A minibinder against the edge of a cupin domain

The surface this binder covers is a strand near the N-terminus of a cupin domain-containing protein from Alphaproteobacteria, together with the residues that flank it. It offers exposed leucines, an aspartate and several arginines. The structures here are modeled, and every effect on binding is a prediction drawn from them, not a measurement.

Target sequence: MARTMRRGEARVLDLPGRIATEVASAATGASSSTVRLVEIAPGTTSRGPHLHDGFEEVIHVLEGTGVLRTDGGDHPLAPGDTALVPSGERHQTVNTGDVTLALFCVFPVADIRPGTREFESWDSA

Starting binder sequence: MRSALLEETQRKFEALVEENANATGEYRQAKEHLKERLYKAVEAGDLEGAEEVYERLERLFPR

Folding the sequences together gives this model.
Amino acid sequence: MARTMRRGEARVLDLPGRIATEVASAATGASSSTVRLVEIAPGTTSRGPHLHDGFEEVIHVLEGTGVLRTDGGDHPLAPGDTALVPSGERHQTVNTGDVTLALFCVFPVADIRPGTREFESWDSA
Amino acid sequence: MRSALLEETQRKFEALVEENANATGEYRQAKEHLKERLYKAVEAGDLEGAEEVYERLERLFPR
């Protein structure tokens, strides 16, 4: 049965200067997708590098500018751009602009926890 | 009354944090950030702020 979710009902993961609102996932009844709205304040790198083992991530830029940082280098992000992050590729979205970087992120799994690894840094201690 | 409500909000918050003491990854990071926000609100006597933070913790760890 089709259903709608109000943004205020979604799970939210708050980090300093970065909010991820999980507007679709298993928690909302999805069987095969997760969708997050991610908003990153200027000058914020509060979430470290991470990867998704077993599934890709599609990142669409709604507003702002930044880079998709990967082990292979930085990829510019501007409004309207879409990035594909393959399974296993370590990445971090960085706001390099002066306004909120707003991202629409899609994962082809209903729960991203089992496959997601967090790193404290890019292995530079 | 407002002081009592603030203390009750803090108590509920701390209980939910303890229920989720084993959170890892992004969920642990979010929990720690909400703890910082809660204690700032409590220190400032900000009941509405503390209530908002508690609601965000409930959305992070729904019962």

The binder has 63 residues and meets the target mainly through its second and third helices, which lie over target V12, L13, D14 and L15. All edits are to the binder. Each mutant is built from the current lead and compared with it, beginning with the starting design.

The first mutant is E26D, in helix 2. E26 rests on target L13 and forms salt bridges with target R18, R36 and R47, but also lies near the like charge of target E118. The complex bearing E26D is predicted to be far tighter than the starting one. D26 keeps only the bridge to R36 and packs against both L13 and L15. Binder T24 gains a hydrogen bond to target R113, and binder Y27 trades its hydrogen bond to target R11 for one to target E22. The shorter acid probably lets the helix seat better while escaping repulsion from E118. This mutant becomes the current lead.

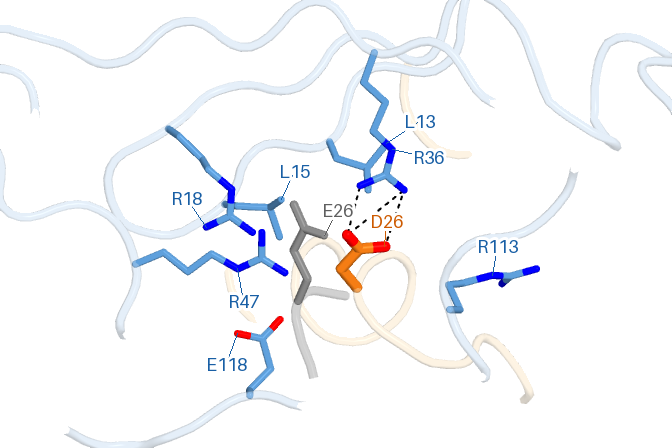
E26D, with the old side chain in gray, the new one in orange and target residues, including L13, L15, R36 and E118, in blue. Dashes in these pictures mark polar contacts in a single prediction; some don't hold up in repeat predictions, and the text doesn't count them.

The next mutant pairs T24Q with L60I. T24, in the loop before helix 2, hydrogen-bonds to target R113, while L60, in helix 3, packs on target L13 and bonds through the backbone to target R11. The predicted result is a large loss relative to the current lead. The model cannot place this binder reliably. A longer side chain at 24 or a β-branched one at 60 could be responsible.

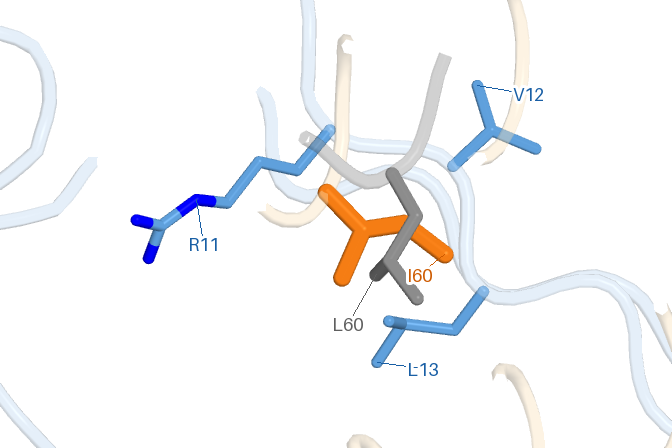
L60I beside target R11, V12 and L13.

T24N is combined with F61Q, replacing the partner of target R113 and a loop phenylalanine that only grazes target R11. The variant is expected to be much less able to bind. No dependable pose emerges. Asparagine may not reproduce the geometry of the threonine hydrogen bond, though the loss of the aromatic ring could also matter.

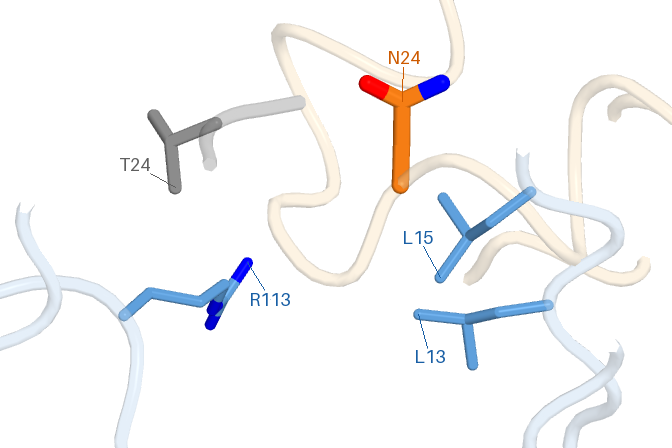
T24N, laid onto the earlier design's pose, near target L13, L15 and R113.

A30H replaces a helix 2 alanine that sits against target L13. In the model, this variant binds far less tightly than the current lead. Its position on the target is uncertain, plausibly because a ring cannot fit where a methyl group allows the helix to come close.

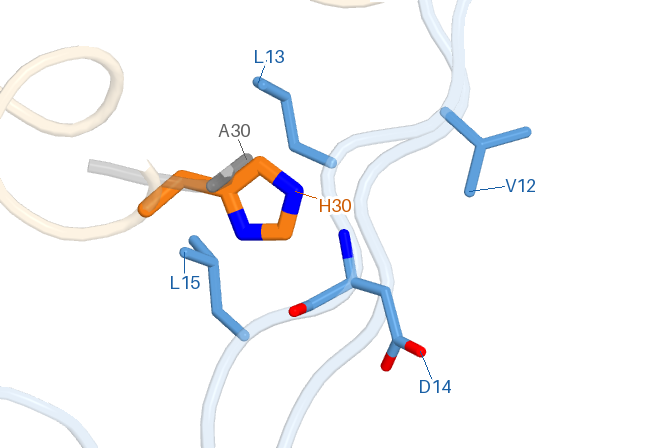
A30H facing target V12, L13, D14 and L15.

R37L removes a helix 2 arginine that forms a salt bridge with target D14. The edit presumably makes the binder far inferior in predicted binding. No clear binding mode is found, and leucine has no charge to offer the aspartate.

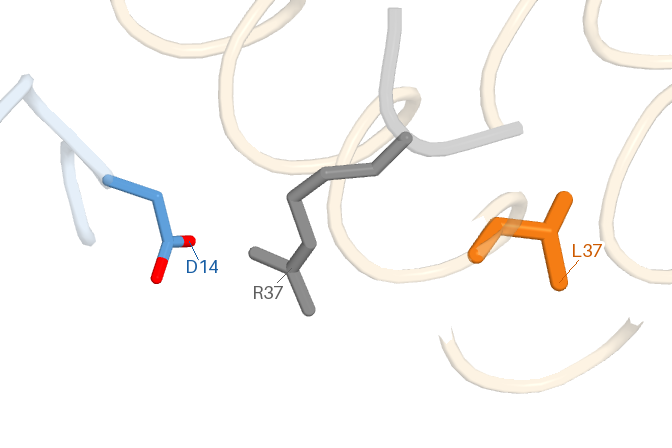
R37L, laid onto the earlier design's pose, near target D14.

R37I replaces the same arginine alongside R59E. R59, in helix 3, lies against target G8 and V12 and shares a backbone hydrogen bond with V12. The modeled complex is likely much looser than that of the current lead. The pose is again unresolved. Removing two positive charges and adding a negative one may suit the region around target D14 poorly, but the two effects cannot be separated.

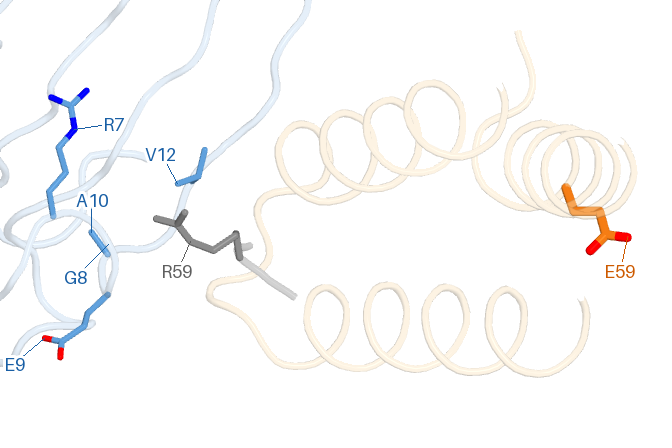
R59E, laid onto the earlier design's pose, near target R7, G8, E9, A10 and V12.

T24Y changes only the threonine that bonds to target R113. Computed binding shows a large loss against the current lead. The binder finds no settled placement, which suggests that a hydroxyl carried on a long, bulky ring cannot stand in for one close to the backbone.

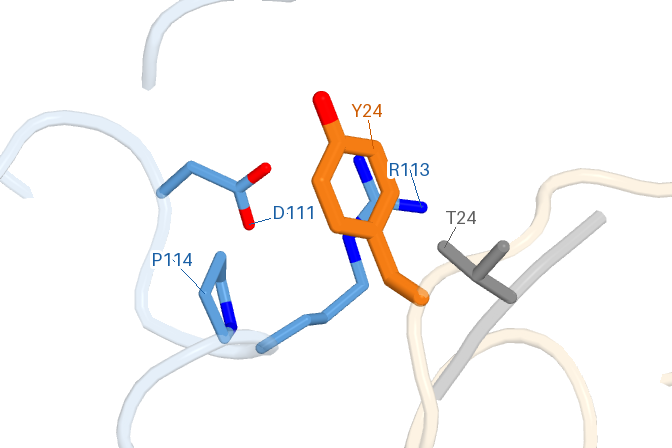
T24Y, laid onto the earlier design's pose, near target D111, R113 and P114.

L5S and Q29E come together. L5, in helix 1, has no lasting contact with the target, and Q29, in helix 2, packs on target L15 and P16. The variant is predicted to be better able to bind. S5 stays clear of the target, and E29 retains the L15 contact but not the one with P16. Added negative charge may suit the arginine-rich surroundings, although no new salt bridge appears and neither edit can be credited alone. Both are carried forward in the current lead.

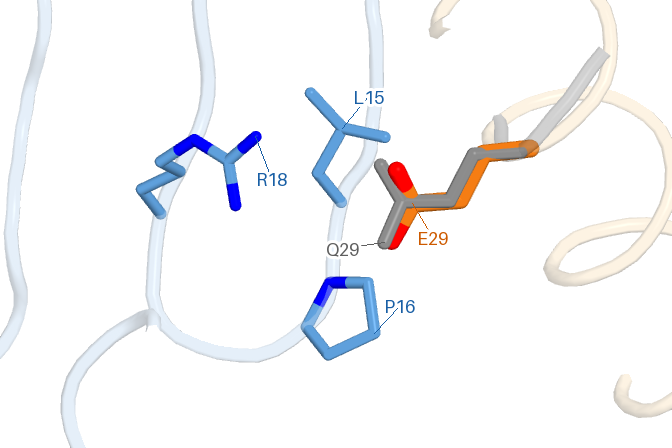
Q29E beside target L15, P16 and R18.

E29D shortens the glutamate that rests on target L15. This variant is computed to bind about as tightly as the current lead. D29 only brushes L15, so close packing here seems dispensable, at least while the charge remains. The lead keeps E29.

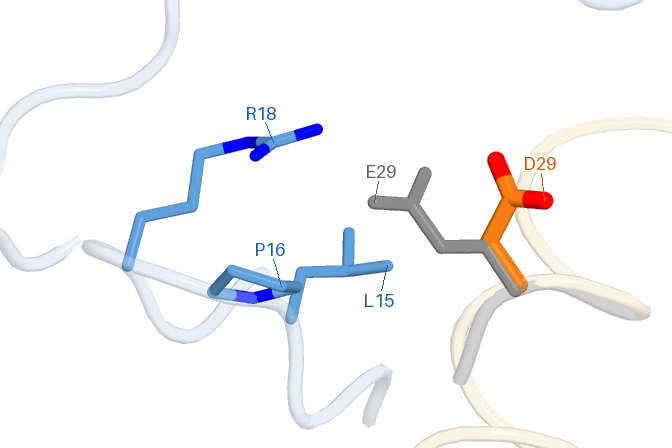
E29D beside target L15, P16 and R18.

D26G removes the side chain that touches target L13 and L15 and pairs with target R36. In predicted binding, it leaves the binder far inferior to the current lead. No reliable complex is modeled. Glycine supplies neither packing nor charge, and may also loosen the helix.

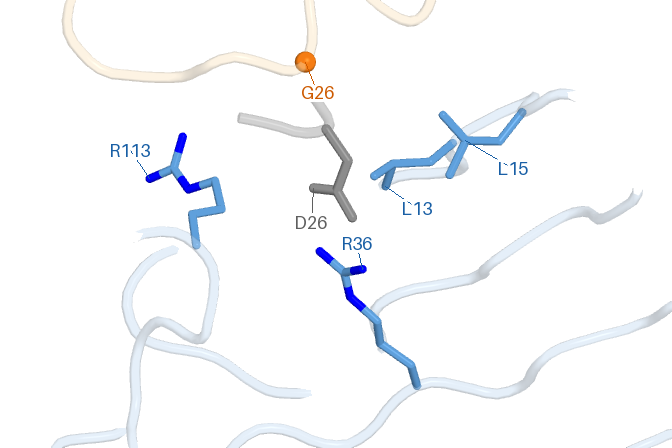
D26G, laid onto the earlier design's pose, near target L13, L15, R36 and R113.

T24E and L60V alter the residues that meet target R113 and L13, respectively. The complex bearing them is expected to be much looser. E24 scarcely reaches R113 despite its complementary charge. V60 keeps the backbone bond to target R11, but both it and binder D26 lose contact with L13. New contacts from binder E29 and H33 to target P16, and from binder L34 to target D14, apparently do not compensate.

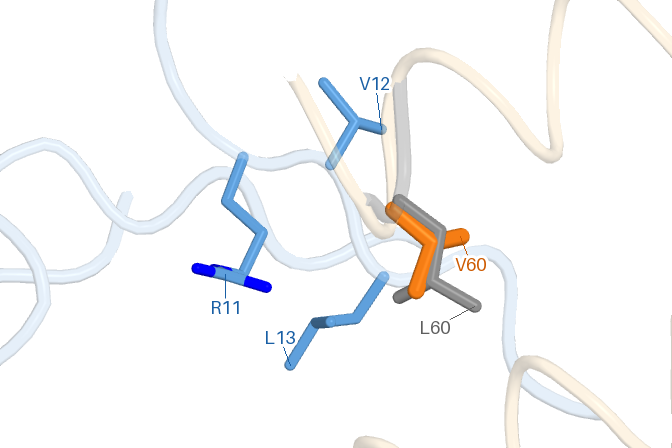
L60V beside target R11, V12 and L13.

D26E restores the original glutamate in place of the aspartate that contacts target L13, L15 and R36. The prediction is a large loss relative to the current lead. The model gives no trustworthy pose. Since the charge is unchanged, the result points to side-chain length, in agreement with the first mutant.

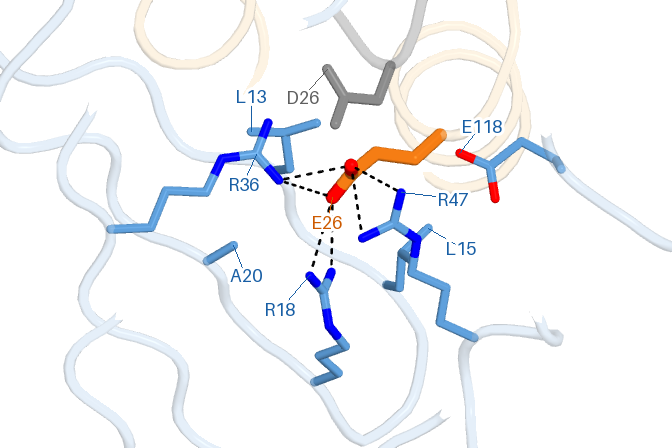
D26E among target L13, L15, R18, R36, R47 and E118.

E29Q and L60A change residues that pack on target L15 and L13, respectively. The variant is predicted to be less able to bind. Q29 still touches L15 and A60 keeps the backbone bond to target R11, but L13 loses its contacts with binder positions 60 and 26. Poorer burial of L13 is a likely cause, and the lost charge may contribute.

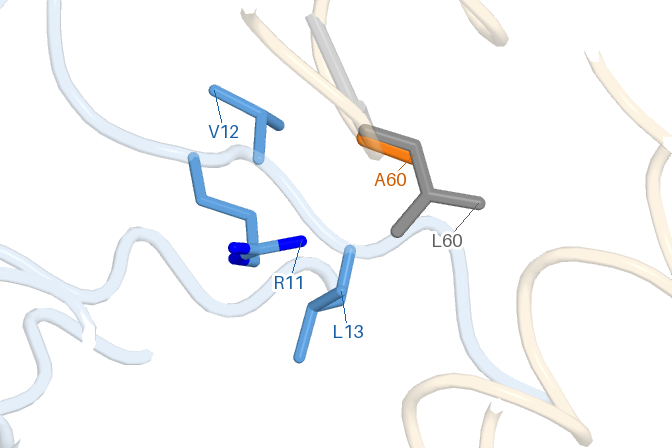
L60A beside target R11, V12 and L13.

R59L replaces an arginine that packs on target G8 and V12, hydrogen-bonds to the backbone of target A10 and pairs backbone to backbone with V12. The modeled variant binds about as tightly as the current lead. L59 keeps both interactions with V12 and gives up the others, suggesting that these matter more than the charged tip. The lead keeps R59.

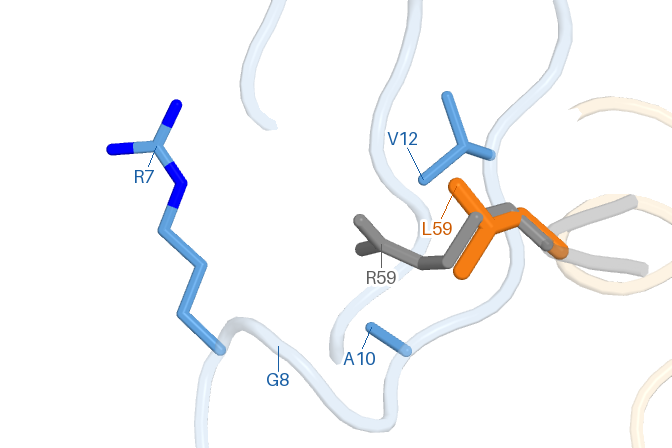
R59L near target R7, G8, A10 and V12.

R37N changes an arginine that, in the current lead, only skims target D14. It makes the binder inferior in computed binding. N37 has no persistent target contact, while binder H33 gains one with target P16. The contacts explain little, but the arginine may provide longer-range attraction or support the helix.

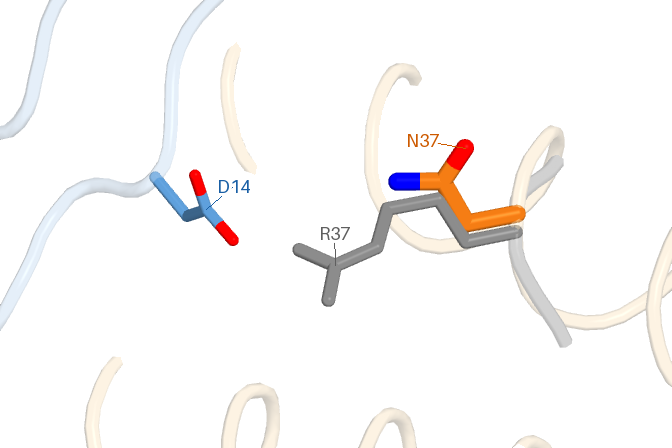
R37N near target D14.

Y27W and A30W enlarge two helix 2 residues. Y27 packs against target R11, L13, E22 and R113 and hydrogen-bonds to E22, while A30 touches target L13 and L15. The predicted complex is far looser than that of the current lead. No convincing pose results. Crowding at 30 would agree with A30H, so the effect of Y27W itself remains unknown.

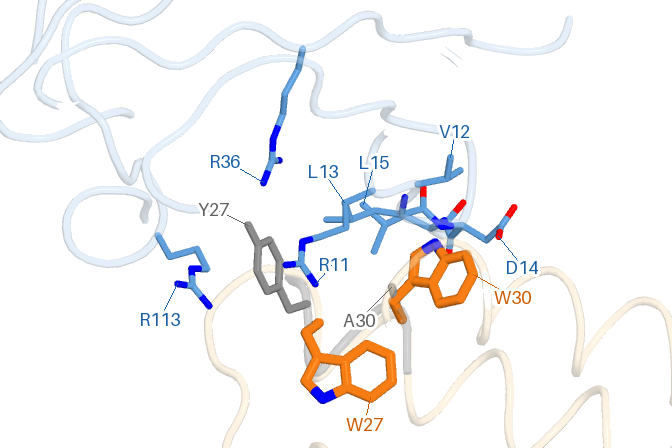
Y27W and A30W, laid onto the earlier design's pose, near target R11, L13, L15 and R113.

R37V again replaces the arginine lying at the edge of contact with target D14. The computed result is a large loss. V37 makes no lasting contact with the target. Like the other replacements here it removes the charge, and valine is also poorly suited to a helix, though neither explanation is established.

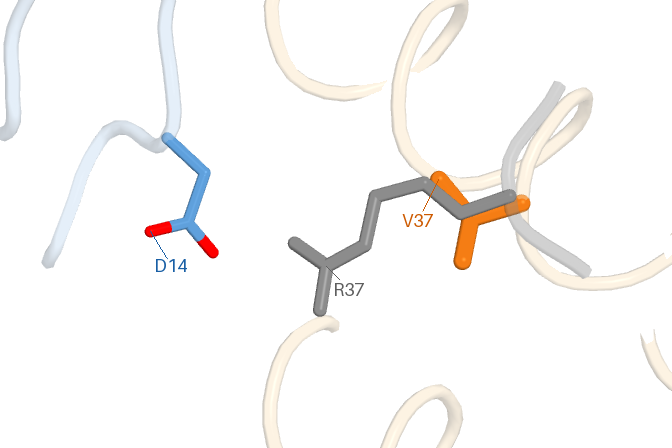
R37V near target D14.

L34M replaces a helix 2 leucine that lightly touches target D14. The variant is expected to be less able to bind. M34 packs on D14, binder R37 regains its salt bridge to D14, and binder H33 and R56 add contacts with target P16 and V12, respectively. These additions do not account for the loss, and they show that more contacts need not mean a better design.

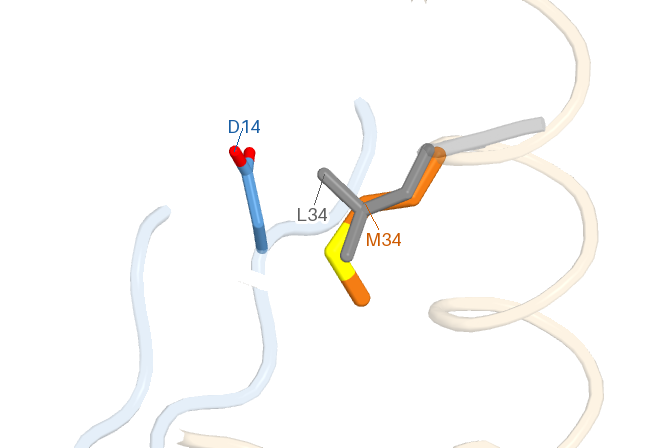
L34M beside target D14.

The best design overall carries L5S, E26D and Q29E. It is predicted to bind far better than the starting design, and its interface is modeled with confidence.

Final binder sequence: MRSASLEETQRKFEALVEENANATGDYREAKEHLKERLYKAVEAGDLEGAEEVYERLERLFPR

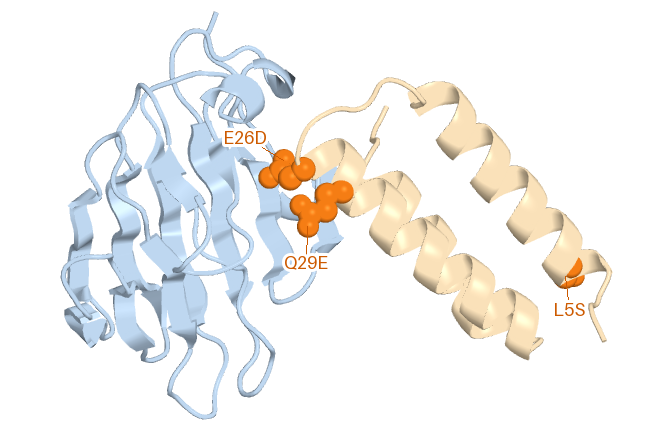
The final complex, with the target in pale blue, the binder in pale orange and the side chains that differ from the start as orange spheres.

The predictions favor a binder that closely surrounds target L13, using D26, Y27, A30 and L60. Position 26 calls for a short acid that pairs with target R36, and neither glutamate nor glycine serves as well. Position 30 is best kept small. Leucine appears preferable at 60, although its replacements all came with other edits. Threonine at 24 and tyrosine at 27 supply hydrogen bonds to target R113 and E22. Near target D14, the favored binder keeps H33, L34, R37 and R56, the last forming a salt bridge. There is more freedom at 29, where either acid serves, and at 59, where leucine preserves the packing and backbone bond with target V12. The changes to avoid are larger side chains at 24 and 30, a longer or absent one at 26, shorter ones at 60, and loss of the arginine at 37.